# Side-chain swaps in a minibinder against a Streptomyces DUF2690 protein

The target is a DUF2690 domain-containing protein from Streptomyces.

Target sequence: MFQQNPGINNGVPGDDCTGKDPEAMGCGGEHVTTTSSATVGTTKVEVRYSKTCGAAWARISQAVAGDKVTISAGGATQNGAVKIDKDAYTPMVAAADGTEPKACATLADGTEGCTEQQ

Starting binder: QRQYRQELRRYQALFARAQESLEAINRSEDRNSPESRESRRELQQAQRELQVKMARLRQLLAQ

Predicted complex (target, then binder):
Amino acid sequence: MFQQNPGINNGVPGDDCTGKDPEAMGCGGEHVTTTSSATVGTTKVEVRYSKTCGAAWARISQAVAGDKVTISAGGATQNGAVKIDKDAYTPMVAAADGTEPKACATLADGTEGCTEQQ
Amino acid sequence: QRQYRQELRRYQALFARAQESLEAINRSEDRNSPESRESRRELQQAQRELQVKMARLRQLLAQ
């Protein structure tokens, strides 16, 4: 079956993106925006959003192994963790218009912080 | 004095976290990307600020 083509938006509904990898679904790349961010200790957490996919996920960067990250929207939650790299991201949650996704980091030492919602 | 030692240990841990993150950036294939350069700058600035805070706490603990 064909993958999503540039300039064609068919077949990428928000609910079908839940729990899916944003790169594998073609939701990453140039159409992604950061809609909110926060710094937790020396670690950055961001909400990433794809209008094409109607979905959001969280990215954690400037991080260390053992740090964890979550994304929540509309009652759904997805989790990610930093293994051996400097960053990680979660699977997607659906993010319809007016949804305010929230990303939270839990550092290896237990420190927690979340993005602020507007 | 106990509060000062706890706070000093926390700043030392944050400094070490920043160092680990800097080392991971420097090992990555994208270490010279604009994003990595900005992260490195931010982490280095955070480390400088932590050093000032730690120096102050060490002075207080030496009293």

The site spans strands and loops. The target offers hydrophobic surface at Val64 and Leu107, polar groups at Thr42, Thr43 and Gln62, and charges that include Lys44, Arg59, Asp67, Asp85 and Lys86. The 63-residue binder meets it with two helices and their connecting loop.

All structures and binding effects here are computed, not measured. Each variant is compared with its parent, the best design so far.

## L43N

L43N is likely an improvement, and it becomes the parent. On the binder's second helix, Asn43 rests against target Gln62, as leucine did. Nearby, binder Glu38 gains a salt bridge to target Lys44, while binder Glu42 trades its hydrogen bond to Gln62 for packing. The benefit may lie in this rearrangement.

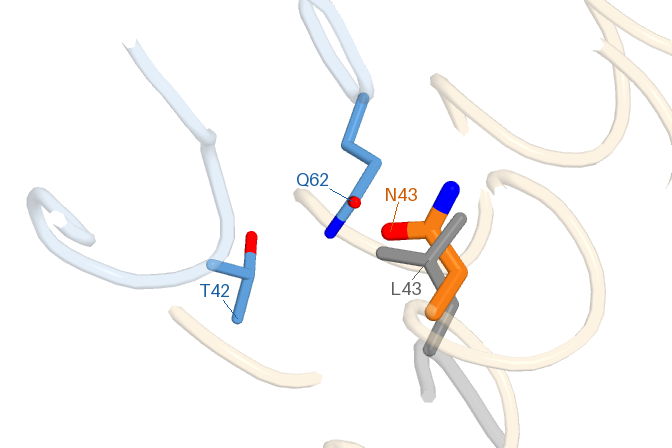
L43N beside target Thr42 and Gln62, with the old side chain gray, the new one orange and target residues blue. Only one of the repeated predictions is pictured each time, with dashes for its possible hydrogen bonds; the text counts only contacts that most of the models share.

## S21W+A24Y

For S21W+A24Y, predicted affinity declines sharply. On the parent's first helix, Ser21 hydrogen-bonds to the target backbone at Gln62 and Ala63, and Ala24 touches target Lys86. The variant cannot be placed reliably, perhaps because aromatic rings are too large for so close an approach.

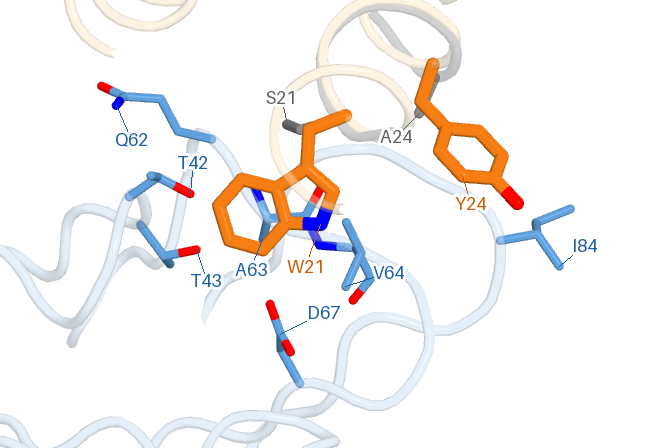
S21W+A24Y laid onto the parent's pose, near target Gln62, Ala63 and Val64.

## E42N

In silico, E42N should greatly lower affinity. Binder Glu42 forms a salt bridge with target Lys44 and lies against target Gln62. Asparagine is shorter and neutral, so losing the charge pair may explain why no dependable binding mode emerges.

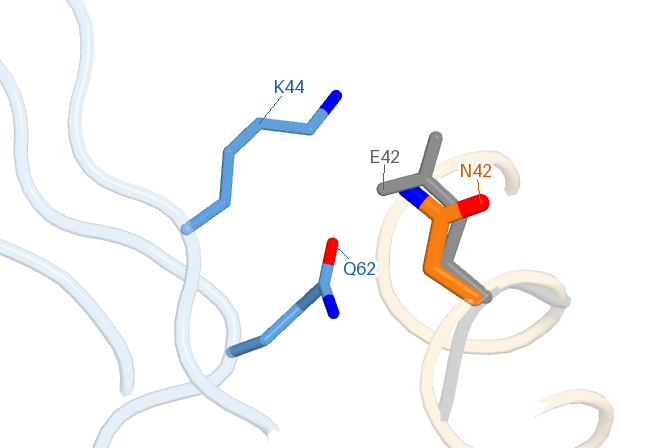
E42N overlaid on the parent, with target Lys44 and Gln62.

## S21L

The S21L variant, set against the parent, is predicted to be a far weaker binder, with uncertain placement. Leucine adds bulk and removes the hydroxyl that can bond to the target backbone. Like the tryptophan variant, this suggests that position 21 needs a small polar residue, and here the swap is isolated.

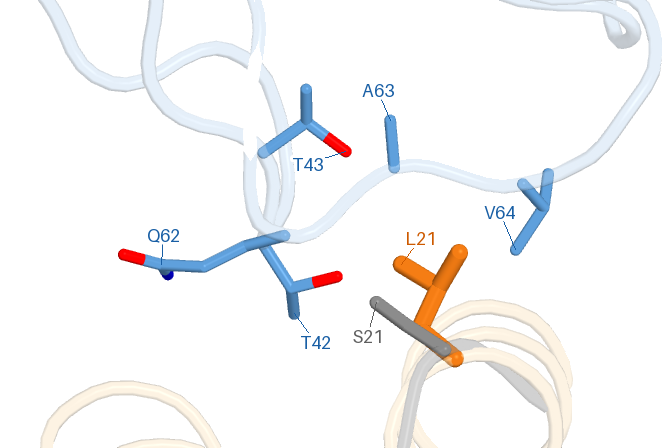
S21L in the parent's pose, beside target Gln62, Ala63 and Val64.

## I25E

The binder is changed by I25E, and severe impairment is expected. Ile25, on the first helix, leans on target Lys86. Glutamate could in principle pair with that lysine, yet no convincing complex forms. Nonpolar contact with the lysine's carbon chain may matter more here than charge.

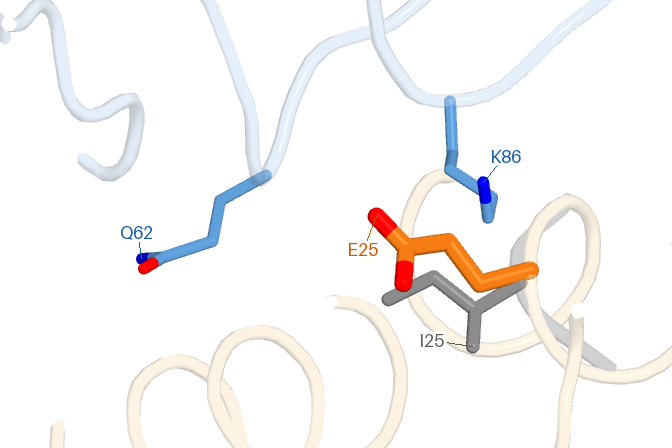
I25E superimposed on the parent, with target Gln62 and Lys86.

## R17N+E20V

R17N+E20V is likely a major setback. Binder Arg17 hydrogen-bonds to target Thr43, pairs with Asp67 and lies across Val64 and Leu107. Binder Glu20 also touches Val64. The variant has no settled position, plausibly because asparagine lacks arginine's reach and charge, though either swap could contribute.

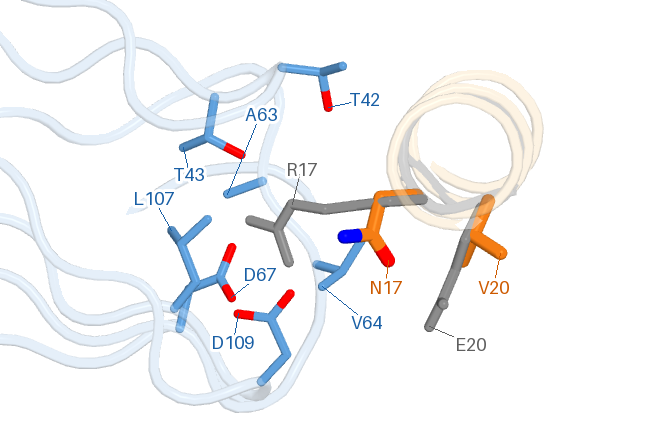
R17N+E20V in the parent's pose, near target Thr43, Val64, Asp67 and Leu107.

## R17M

For R17M, computed affinity falls steeply, and the binding geometry becomes uncertain. Methionine could still cover target Val64 and Leu107, but it cannot replace arginine's bonds to Asp67 and Thr43. Hydrophobic length alone appears insufficient at position 17.

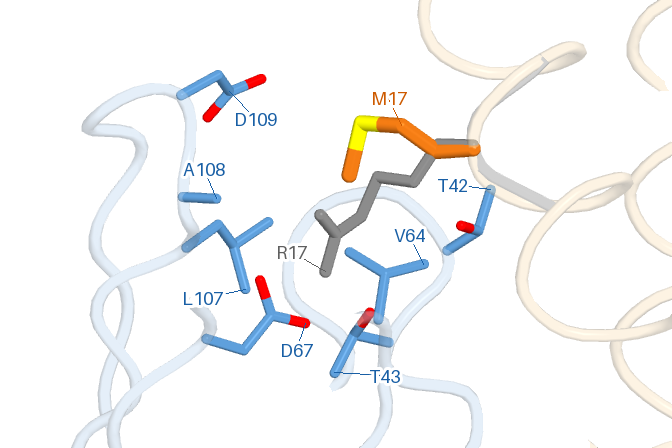
R17M overlaid on the parent, among target Thr43, Val64, Asp67 and Leu107.

## L14A+E38F

In silico, L14A+E38F should weaken binding substantially. The parent's Leu14 sits against target Gly41 and Thr42, while its Glu38 pairs with target Lys44. The swaps trim nonpolar surface from the first helix and remove a charge from the second. Either might account for the lack of a reliable complex.

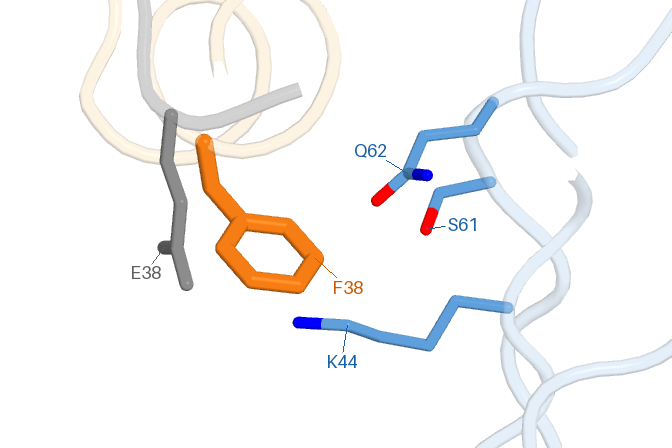
E38F laid onto the parent's pose, with target Lys44, Ser61 and Gln62.

## N43R

Compared with the parent, N43R is modelled as a much weaker binder. Binder Asn43 fits against target Gln62, whereas the arginine variant finds no clear fit. A long, charged side chain may be hard to accommodate where the more compact leucine and asparagine both sit.

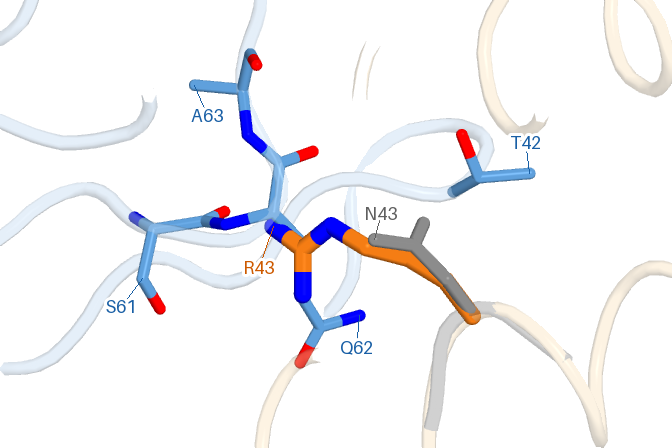
N43R superimposed on the parent, near target Thr42, Gln62 and Ala63.

## A18H+N43F

The binder receives A18H+N43F, and a large loss of binding is predicted. In the parent, Ala18 meets target Thr42 and Asn43 meets target Gln62. Rings at these positions could crowd the interface, but the variant's placement is unresolved and neither swap is isolated.

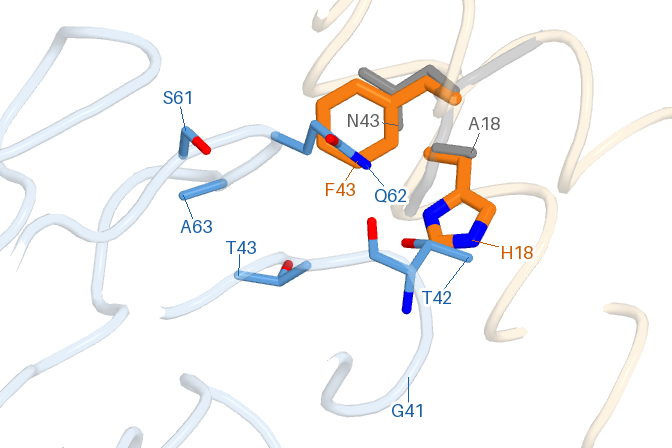
A18H+N43F in the parent's pose, around target Thr42 and Gln62.

## E20M+N43H

E20M+N43H is likely a large step backward. The swaps replace residues touching target Val64 and Gln62, respectively, and leave no trustworthy arrangement. Methionine seems compatible with valine, and histidine fits the pattern of larger residues faring poorly at position 43, but the blame cannot be assigned.

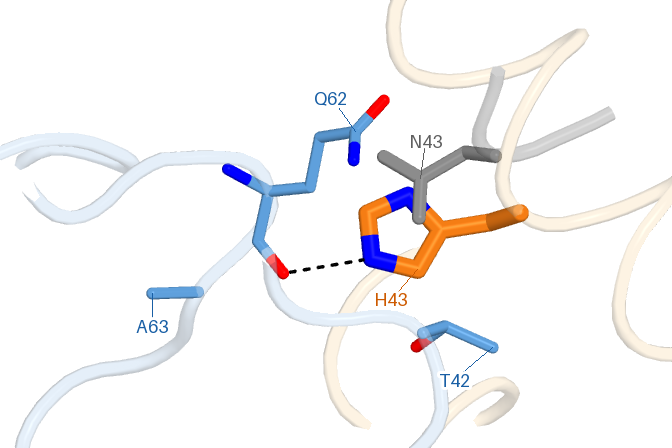
N43H beside target Thr42, Gln62 and Ala63.

## S36N+S39D

For S36N+S39D, expected affinity drops markedly. On this parent's second helix, Ser36 only grazes target Lys86, and Ser39 brushes target Ser61 and Gln62. Such light contacts do not explain why the variant lacks a well-defined binding mode.

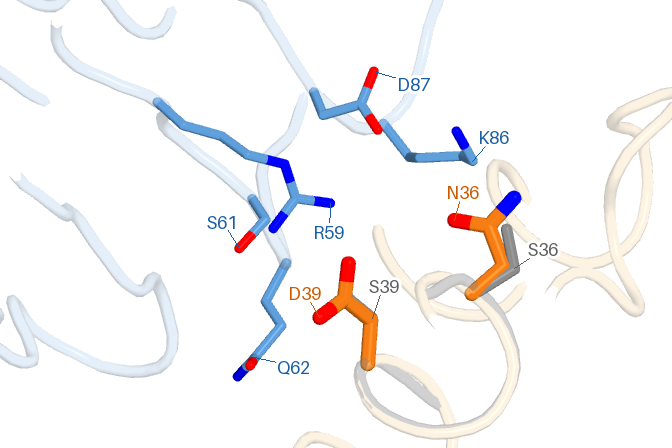
S36N+S39D overlaid on the parent, near target Ser61, Gln62 and Lys86.

## A46D+L50M

By computation, A46D+L50M should reduce affinity heavily. Binder Ala46 and Leu50, farther along the second helix, scarcely reach target Thr42. The variant cannot be positioned with confidence. Burying an unpaired aspartate might be costly, but the contacts establish no cause.

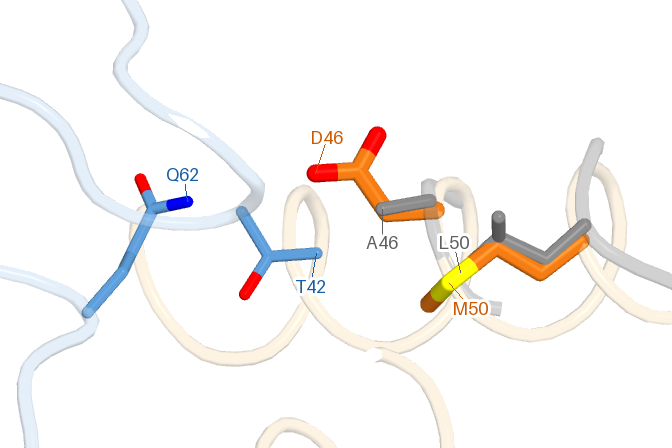
A46D+L50M in the parent's pose, with target Thr42 and Gln62.

## Q3R+E20R

The Q3R+E20R variant, set against a parent still carrying only L43N, is predicted to be a far stronger binder. Both swaps carry forward.

Binder Arg20 keeps glutamate's contact with target Val64 and also reaches target Asp85, lying against it and forming a salt bridge. Binder Ala24 now touches Asp85 too, and binder Glu42 regains its hydrogen bond to target Gln62. Position 3 makes no lasting target contact before or after. Reversing the charge near Asp85 is thus the likelier explanation, although E20R is not tested alone.

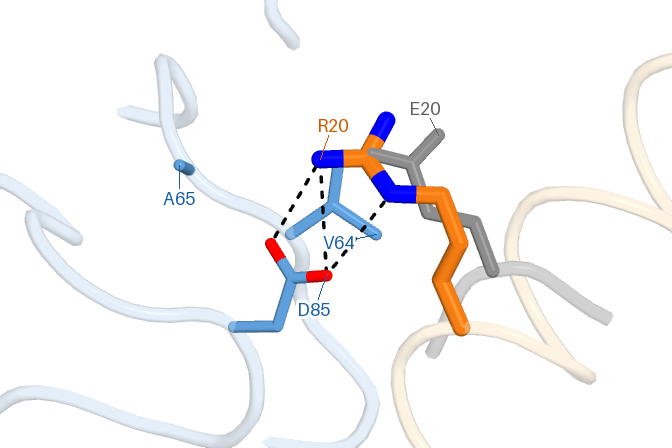
E20R with target Val64, Ala65 and Asp85.

## N43L+V52R

The binder is changed by N43L+V52R. What follows is a predicted enhancement of binding, making this the parent. The restored Leu43 still rests on target Gln62. Binder Ser39 gains packing and a hydrogen bond with that glutamine, while binder Glu42 loses its packing there. Neither valine nor arginine at position 52 engages the target steadily.

Asparagine was favored over leucine earlier, so the preference at position 43 may depend on its surroundings, or Arg52 may help indirectly.

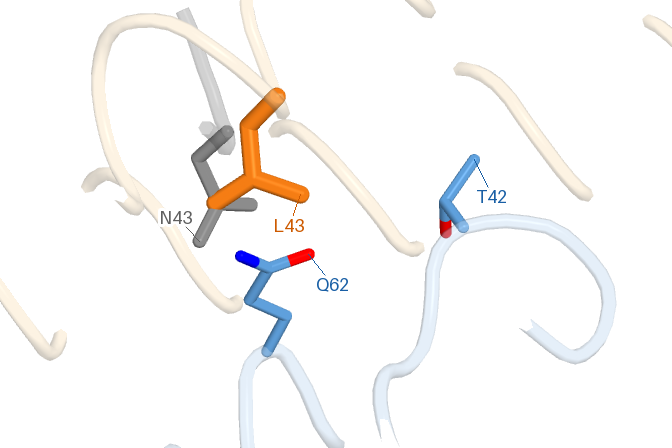
N43L beside target Thr42 and Gln62.

## R20K+E42W

R20K+E42W is likely a serious setback, so the parent stays. Binder Lys20 loses the salt bridge to target Asp85 and only skims Val64. Binder Trp42 settles against target Thr39 and Thr42, giving up glutamate's bonds to Lys44 and Gln62. The binder's Arg17 also loses touch with Val64, and its Ala24 with Asp85. The new packing apparently cannot repay these losses, though each swap's share is unknown.

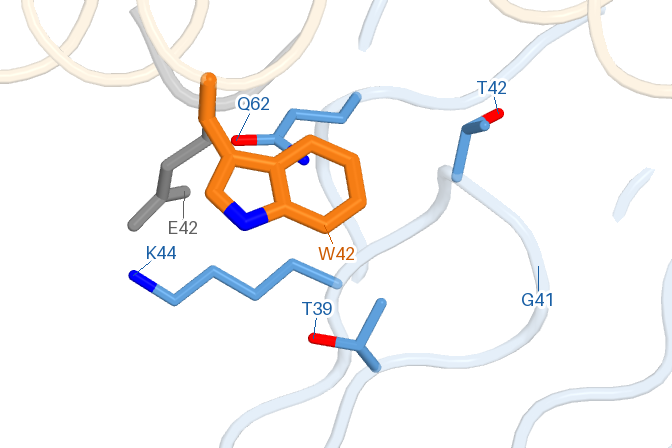
E42W among target Thr39, Thr42, Lys44 and Gln62.

## The resulting design

The best design is the N43L+V52R variant, which differs from the start by Q3R+E20R+V52R. It is predicted to bind far better than the starting binder, with a confidently modelled interface.

Final sequence: QRRYRQELRRYQALFARAQRSLEAINRSEDRNSPESRESRRELQQAQRELQRKMARLRQLLAQ

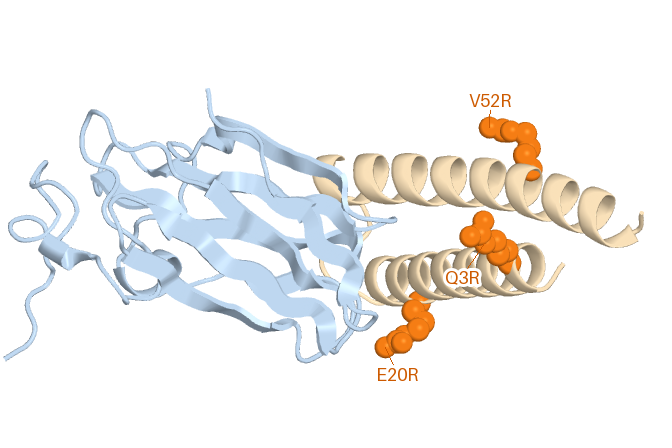
The final complex, with the target pale blue, the binder pale orange and side chains that differ from the start as orange spheres.

## What this target wants

On the binder's first helix, the predictions favor arginines at positions 17 and 20. Both cover target Val64 while reaching a carboxylate, Asp67 and Asp85 respectively. They also favor a small, polar Ser21 against the target backbone and a nonpolar Ile25 against target Lys86. The alanines at 18 and 24 seem best left small, though that evidence comes from paired swaps.

On the second helix, the predictions favor Glu42 for pairing with target Lys44, with binder Ser39 and a leucine or asparagine at 43 around target Gln62. Binder Asp30 and Glu35 form salt bridges to target Lys86 and Arg59, respectively, but are never varied.

The changes to avoid, by these predictions, are neutralizing positions 17 or 42, adding bulk at 21 or 43, and placing an acid at 25. Lysine should not be assumed to stand in for Arg20, since a matching charge probably helps only when the side chain can hold it beside its partner.